Interviewer: The target is an SHSP domain-containing protein from the TACK group.

Target sequence: MVDQIKLSMDIPGVEKKNLELKVSEKTVIVRASAVIGKRNVHYYRRIDLPVEIDPDSVKARLTAGVLEITARIKPRGFREVTVE

Starting nanobody, numbered sequentially along the chain: QVQLQESGGGLVQAGGSLRLSCAASGHTSSLYEMGWFRQAPGKEREFVGAIFLKNNIESYADSVKDRFTISRDNAKNTVYLEMNNLKPEDTAVYYCAALVNRLYLGGGPSVVDYWGQGTQVTVSS

Co-folded model of the target and the binder:
Amino acid sequence: MVDQIKLSMDIPGVEKKNLELKVSEKTVIVRASAVIGKRNVHYYRRIDLPVEIDPDSVKARLTAGVLEITARIKPRGFREVTVE
Amino acid sequence: QVQLQESGGGLVQAGGSLRLSCAASGHTSSLYEMGWFRQAPGKEREFVGAIFLKNNIESYADSVKDRFTISRDNAKNTVYLEMNNLKPEDTAVYYCAALVNRLYLGGGPSVVDYWGQGTQVTVSS
Repeated sequence: MVDQIKLSMDIPGVEKKNLELKVSEKTVIVRASAVIGKRNVHYYRRIDLPVEIDPDSVKARLTAGVLEITARIKPRGFREVTVE
Repeated sequence: QVQLQESGGGLVQAGGSLRLSCAASGHTSSLYEMGWFRQAPGKEREFVGAIFLKNNIESYADSVKDRFTISRDNAKNTVYLEMNNLKPEDTAVYYCAALVNRLYLGGGPSVVDYWGQGTQVTVSS
């Protein structure tokens, strides 16, 4: 059983073909574009993640202008150390 | 210098819903992450879910990821746990937990800097 993260981003007007999502263990990069009315709108976010993730586990869903991203968290063990 | 106060616990029938609140007070600007643990009778405290306060990234234990939702309001000092489709196995004391350090609450109870007093949730069949 592995913990997951979830994050979301509003990108109104974006179609999947104009959405680029790149991920690493520590970073999510979103690039997207849309035409709203007569204007070109560009979206860019670089998100430095608070935990390391498994990039192969990333799932993304774009619904009603909201991009939802989930990913499994890689376990990071901490242990208590006795101070002598 | 941070105090955490849970509310919203109670008795609910299986399949029901409940929303817990955790209000933080004191030196709350230092908080990095807030979230929830639970402890069933005879078991260890286990991570439920959390939110990172800088960017509102949510995290969830696998056992609850599709049924529970973490959120916070515009006040920024209150975190909620919305629990849906509750099962008898969800019966536990639910504890609000907070971190100052840049760690992850899912690392277990030993990483927690501040605990609330707990609120009982009981799910009957």

Designer: All structures and effects here are computed, and none has been confirmed by experiment.

Interviewer: What happens with L103I and Y104F, both in the binder's CDR3?

Designer: Predicted affinity is far lower than for the starting design. Originally, L103 rests against the target's F78, while Y104 hydrogen-bonds to the target's D3 and packs against D3, V51 and I73. The variant shifts the branch point of one side chain and removes the hydroxyl of the other. It has no reliable pose, and I can't divide the blame from this pair alone.

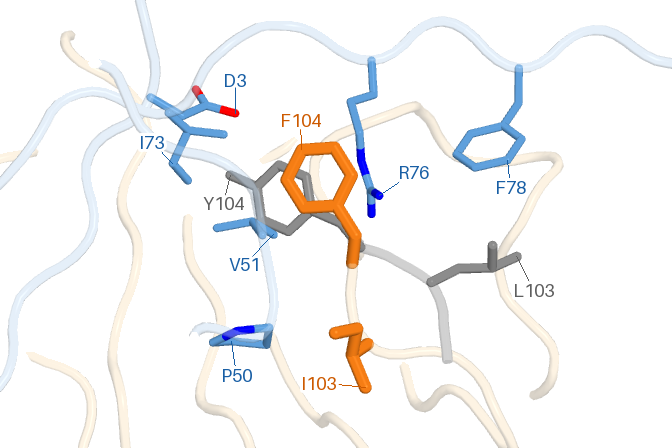
L103I and Y104F overlaid on the earlier pose near target D3, V51, I73 and F78, with old side chains gray, new ones orange and target residues blue. In every panel, a dashed line is a polar contact in that particular model; the discussion ignores those that don't recur across predictions.

Interviewer: And N55Q in CDR2 with L99T in CDR3?

Designer: Computed binding goes up, making this the running best. N55 only grazes the target's D48 and P50, whereas glutamine, one carbon longer, settles against P50. Position 99 has no lasting target contact as leucine or threonine. The extra reach may help, but neither swap is tested separately.

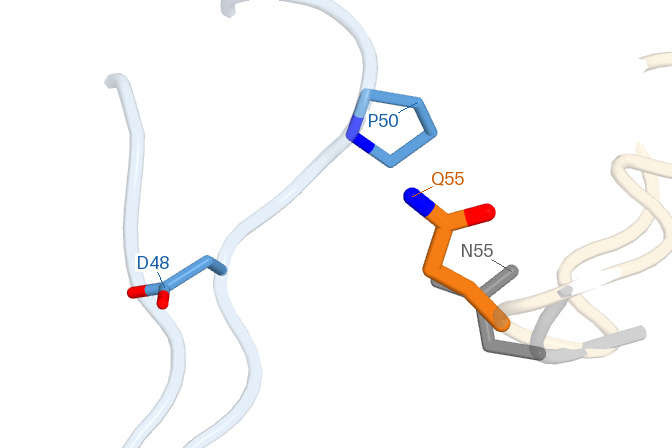
N55Q beside the target's D48 and P50.

Interviewer: On that background, what about I57T in CDR2 together with Y104F?

Designer: This variant ranks far worse, and its placement is uncertain. The binder's I57 normally lies against the target's I5 and P50, a nonpolar patch that should suit the smaller, polar threonine less well. But Y104 also loses its hydroxyl, so either swap could be responsible.

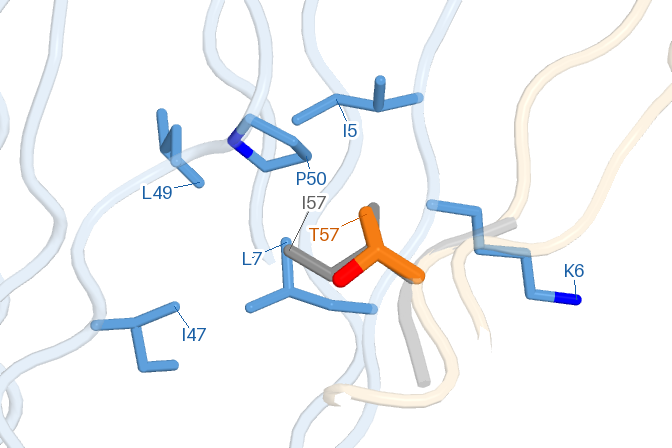
I57T overlaid on the earlier pose, near target I5, L7 and P50.

Interviewer: How do the CDR2 swaps F52Q and E58L fare?

Designer: The predicted effect is strongly negative, with no dependable pose. In the running best, F52 covers the target's P50 and V51, and E58 forms a backbone-to-backbone hydrogen bond with the target's K6. Leucine can still offer that backbone, while glutamine is a poor stand-in for an aromatic ring. I suspect F52Q, though the pair doesn't prove it.

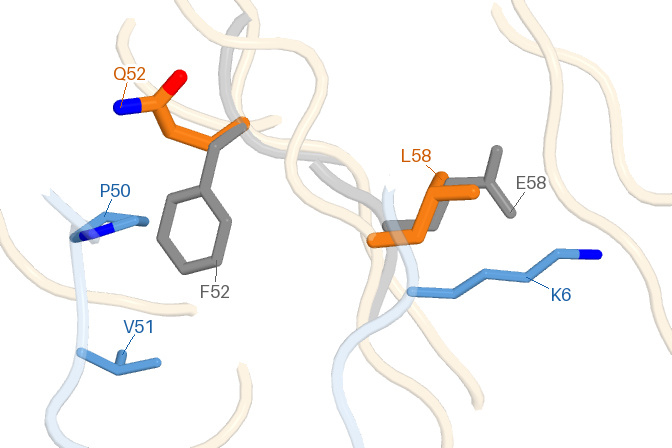
F52Q and E58L overlaid on the earlier pose, with target K6, P50 and V51.

Interviewer: What does I57W do by itself?

Designer: Computed binding goes down sharply. Isoleucine fits against the target's I5 and P50, but with tryptophan no trustworthy arrangement emerges. Both are hydrophobic, so the likely trouble is size and shape, with too little room for a rigid double ring.

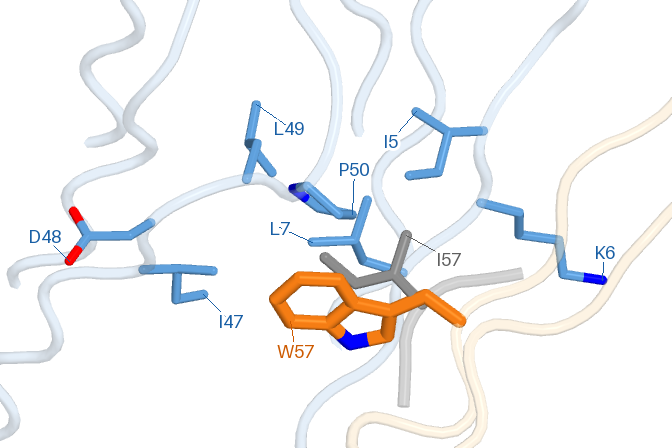
I57W among target residues including I5, L7, I47 and P50.

Interviewer: And V111L, in CDR3?

Designer: Predicted affinity is about unchanged, so the running best stays. Valine makes no regular contact with the target, and the longer leucine reaches its F78. That is a reasonable nonpolar pairing, yet an added contact need not bring a gain.

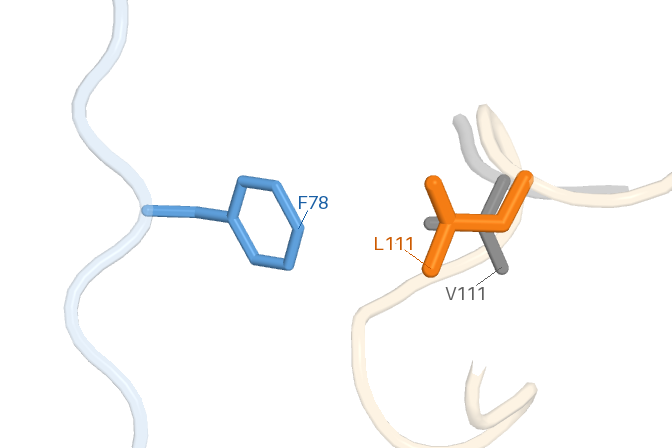
V111L and the target's F78.

Interviewer: What comes of Y32E in CDR1 combined with Y104E?

Designer: It ranks much worse, and the binder finds no convincing position. Y32 merely brushes the target's P50, but Y104 is closely engaged with D3, V51 and I73. Glutamate there would put a negative charge by an aspartate and two hydrophobic residues. That looks unfavorable, although Y32E may contribute too.

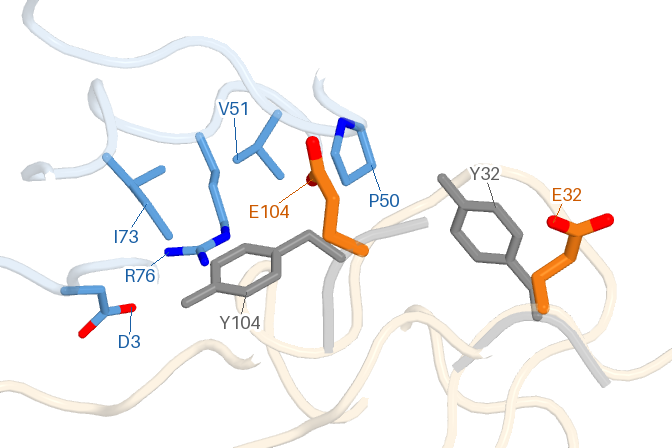
Y32E and Y104E with target D3, P50, V51 and I73.

Interviewer: What about Y104F alone?

Designer: The predicted effect is large and negative. Phenylalanine still packs against the target's V51 and I73, but both the hydrogen bond and the packing with D3 disappear. Since only a hydroxyl is removed, I infer that its link to D3 is central. This swap could be enough to explain both earlier pairs containing it.

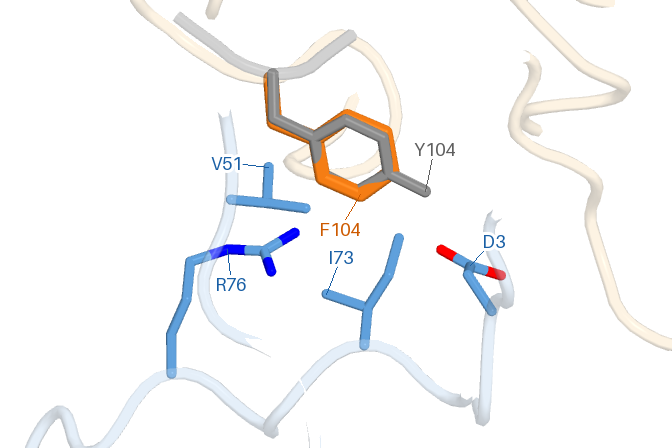
Y104F near the target's D3, V51 and I73.

Interviewer: How does I57V compare?

Designer: It ranks about level with the running best and isn't kept. Valine retains the contacts with the target's I5 and P50 and adds L7, while the binder's E58 picks up packing against the target's K6. Set beside tryptophan, this suggests that the site takes a compact, branched, nonpolar side chain, with some tolerance for a shorter one.

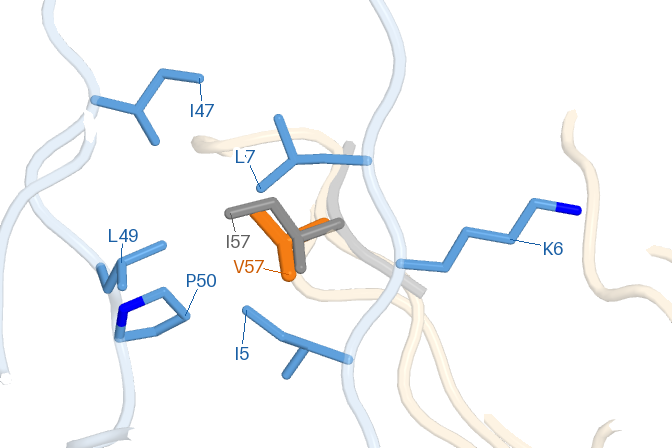
I57V near the target's I5, L7 and P50.

Interviewer: What is the result of L103R, in CDR3?

Designer: Predicted affinity is higher, and this becomes the running best. Although L103 touches the target's F78 in the starting design, it has no steady contact by this stage, and neither does arginine. The contacts don't explain the gain. A charged residue may suit an exposed spot better, but that is conjecture.

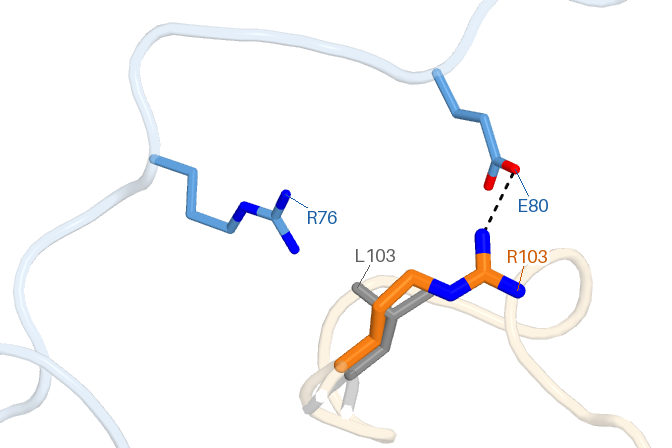
L103R with the target's R76 and E80.

Interviewer: And E33Q, in CDR1?

Designer: The predicted effect is positive, so it joins N55Q, L99T and L103R in the running best. Neither glutamate nor glutamine holds a contact with the target. The swap removes a negative charge while keeping nearly the same shape, so any explanation is indirect, perhaps involving overall charge or loop conformation.

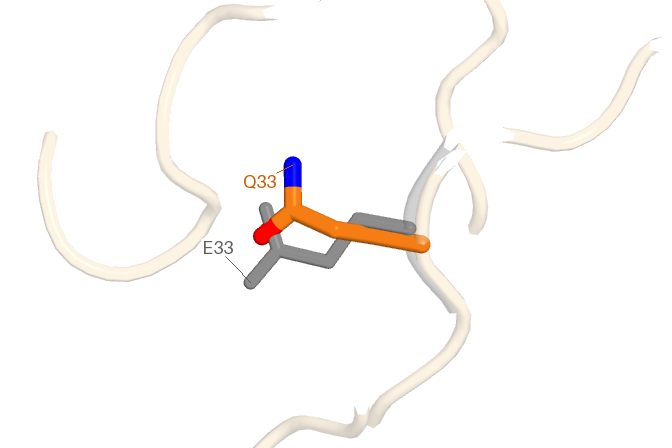
E33Q, with no target residue close enough to be drawn.

Interviewer: What does Y104E do on its own?

Designer: Computed binding goes down a long way. Tyrosine's hydrogen bond to the target's D3 and its packing on D3, V51 and I73 are all lost, and glutamate instead forms a salt bridge with the target's R76. That ion pair apparently cannot replace a ring and hydroxyl working together.

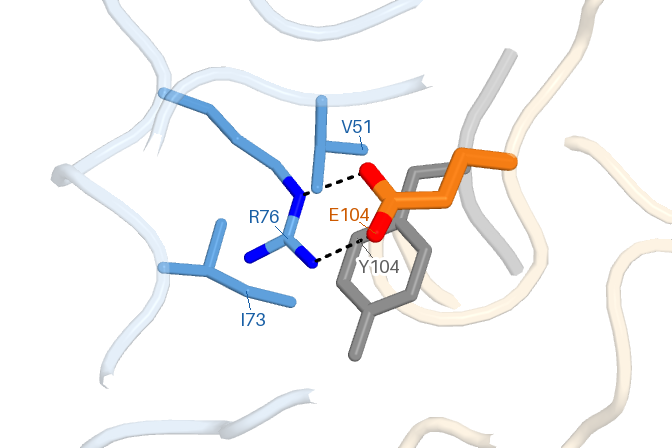
Y104E, with the old binder overlaid on the new pose, near target V51, I73 and R76.

Interviewer: What about I57T paired with G106N in CDR3?

Designer: Predicted affinity is much lower, and the pose is unresolved. In the running best, I57 nestles against the target's I5, L7 and P50, and G106 just skims its D3. Threonine is about the size of the tolerated valine but polar, while asparagine adds bulk where there was no side chain. Either could hurt.

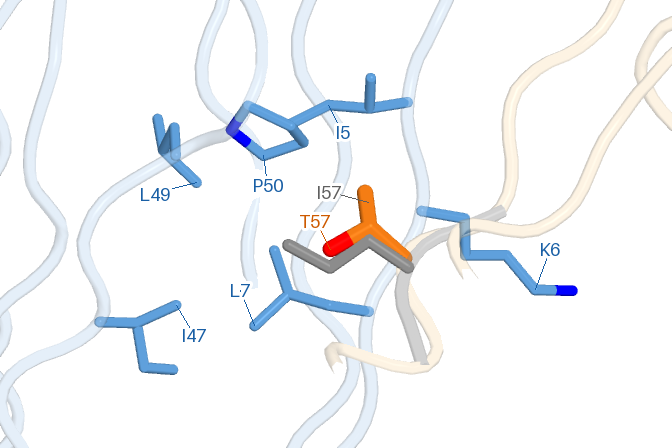
I57T overlaid on the earlier pose, by target I5, L7 and P50.

Interviewer: And the single swap G106E?

Designer: That ranks far worse, with no reliable placement on the target. Glutamate would bring a like charge close to the target's D3, which glycine only grazes. Repulsion is plausible, but so is crowding, or the loss of a backbone shape that glycine allows.

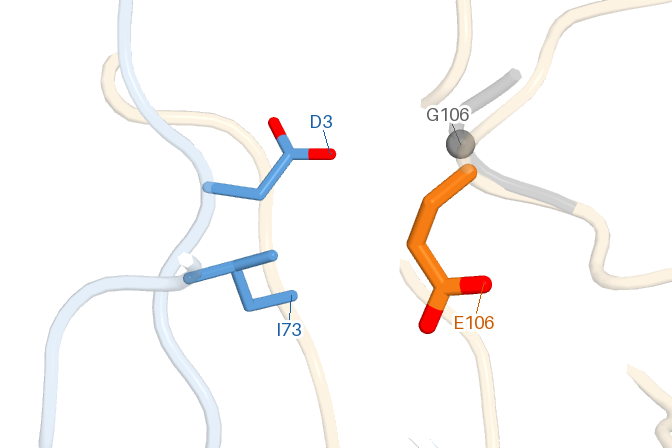
G106E overlaid on the earlier pose, near target D3 and I73.

Interviewer: How does Y32F fare with E58L?

Designer: Computed binding goes down, though less steeply. F32 packs against the target's P50, which tyrosine hardly reaches, and L58 keeps the backbone hydrogen bond to the target's K6. These contacts don't account for the decline. Losing glutamate's charge near that lysine might matter, as might losing the tyrosine hydroxyl.

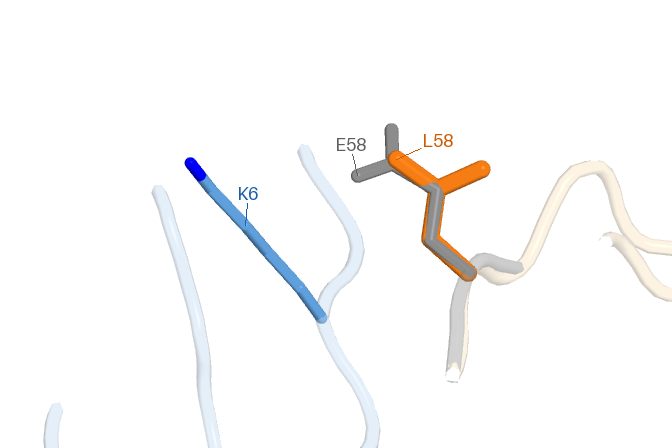
E58L beside the target's K6.

Interviewer: What happens with E58Y and G106R?

Designer: The predicted effect is heavily negative. Y58 preserves the backbone bond with the target's K6, and R106 both packs against the target's D3 and forms a salt bridge with it. The contacts look favorable and leave the drop unexplained. E58Y may share the blame, but since variants with either charge at 106 suffer, I suspect glycine's small size or flexibility matters.

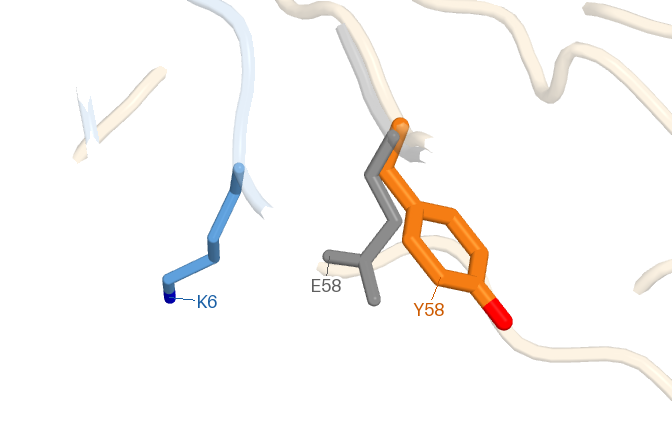
E58Y beside the target's K6.

Interviewer: And Y32L with S59I, in CDR2?

Designer: Predicted affinity is far lower. S59 lightly touches the target's Q4, I5 and I73, whereas isoleucine packs against I5, V51 and I73. Meanwhile, L32 loses tyrosine's faint contact with the target's P50, and the binder's Q55 stops packing there. Added bulk at 59 may shift the binder, or losing the ring at 32 may unsettle the loops.

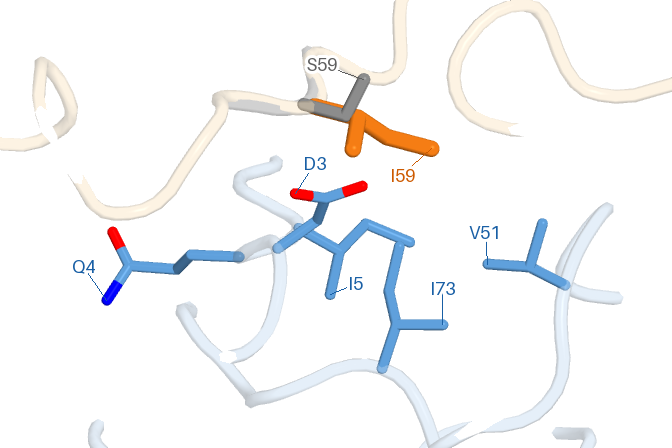
S59I near the target's Q4, I5, V51 and I73.

Interviewer: What about Y104F with G106S?

Designer: It ranks much worse and has no credible pose. Both binder positions border the target's D3, Y104 through a hydrogen bond and G106 only marginally. Serine supplies a hydroxyl nearby, but evidently doesn't make up for the one removed. Y104F is damaging alone, so serine's own effect is unclear.

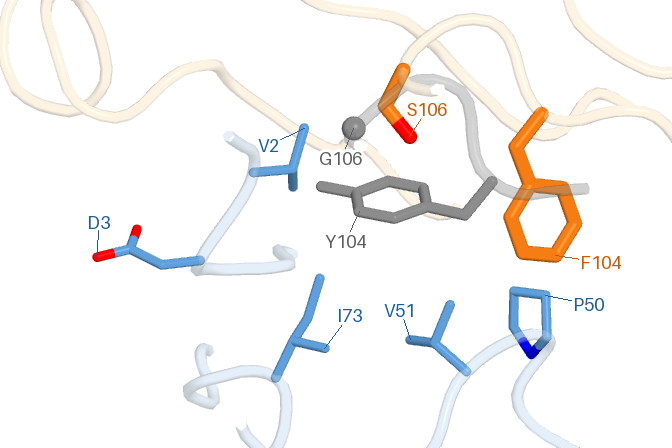
Y104F and G106S near the target's D3, V51 and I73.

Interviewer: Which design comes out best overall?

Designer: The one carrying E33Q, N55Q, L99T and L103R. It ranks far better than the start, and its predicted interface is confident.

Final sequence: QVQLQESGGGLVQAGGSLRLSCAASGHTSSLYQMGWFRQAPGKEREFVGAIFLKQNIESYADSVKDRFTISRDNAKNTVYLEMNNLKPEDTAVYYCAATVNRRYLGGGPSVVDYWGQGTQVTVSS

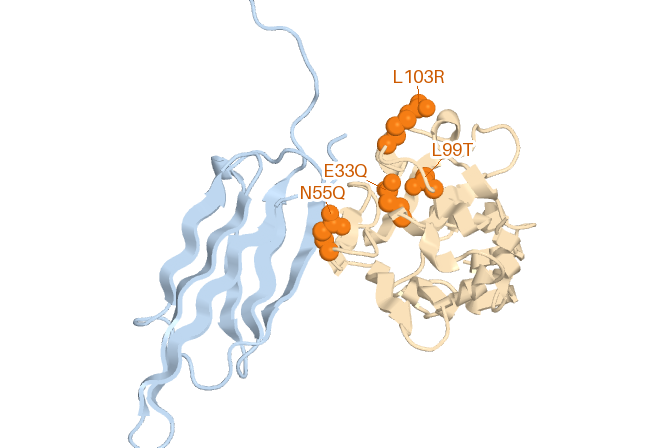
The whole final complex, with the target pale blue, the binder pale orange and side chains that differ from the start as orange spheres.

Interviewer: So what does this target want from a binder?

Designer: The predictions favor tyrosine at binder position 104, its hydroxyl bonded to the target's D3 and its ring against V51 and I73. They favor isoleucine or valine at 57 for the target's I5, L7 and P50, with F52 and Q55 also against P50. The binder's E58 and framework Y60 make backbone hydrogen bonds to the target's K6 and Q4, and framework F47 rests on D3. Away from steady contact, glutamine at 33 and arginine at 103 are preferred.

They argue against removing the hydroxyl or introducing an acid at 104, tryptophan at 57 and glutamate at 106. Keeping glycine at 106 looks safest, as does keeping Y32, F52, E58 and S59 and avoiding threonine at 57, though those four positions and that threonine are only tested in pairs. An extra contact or salt bridge is not enough, by itself, to raise predicted affinity.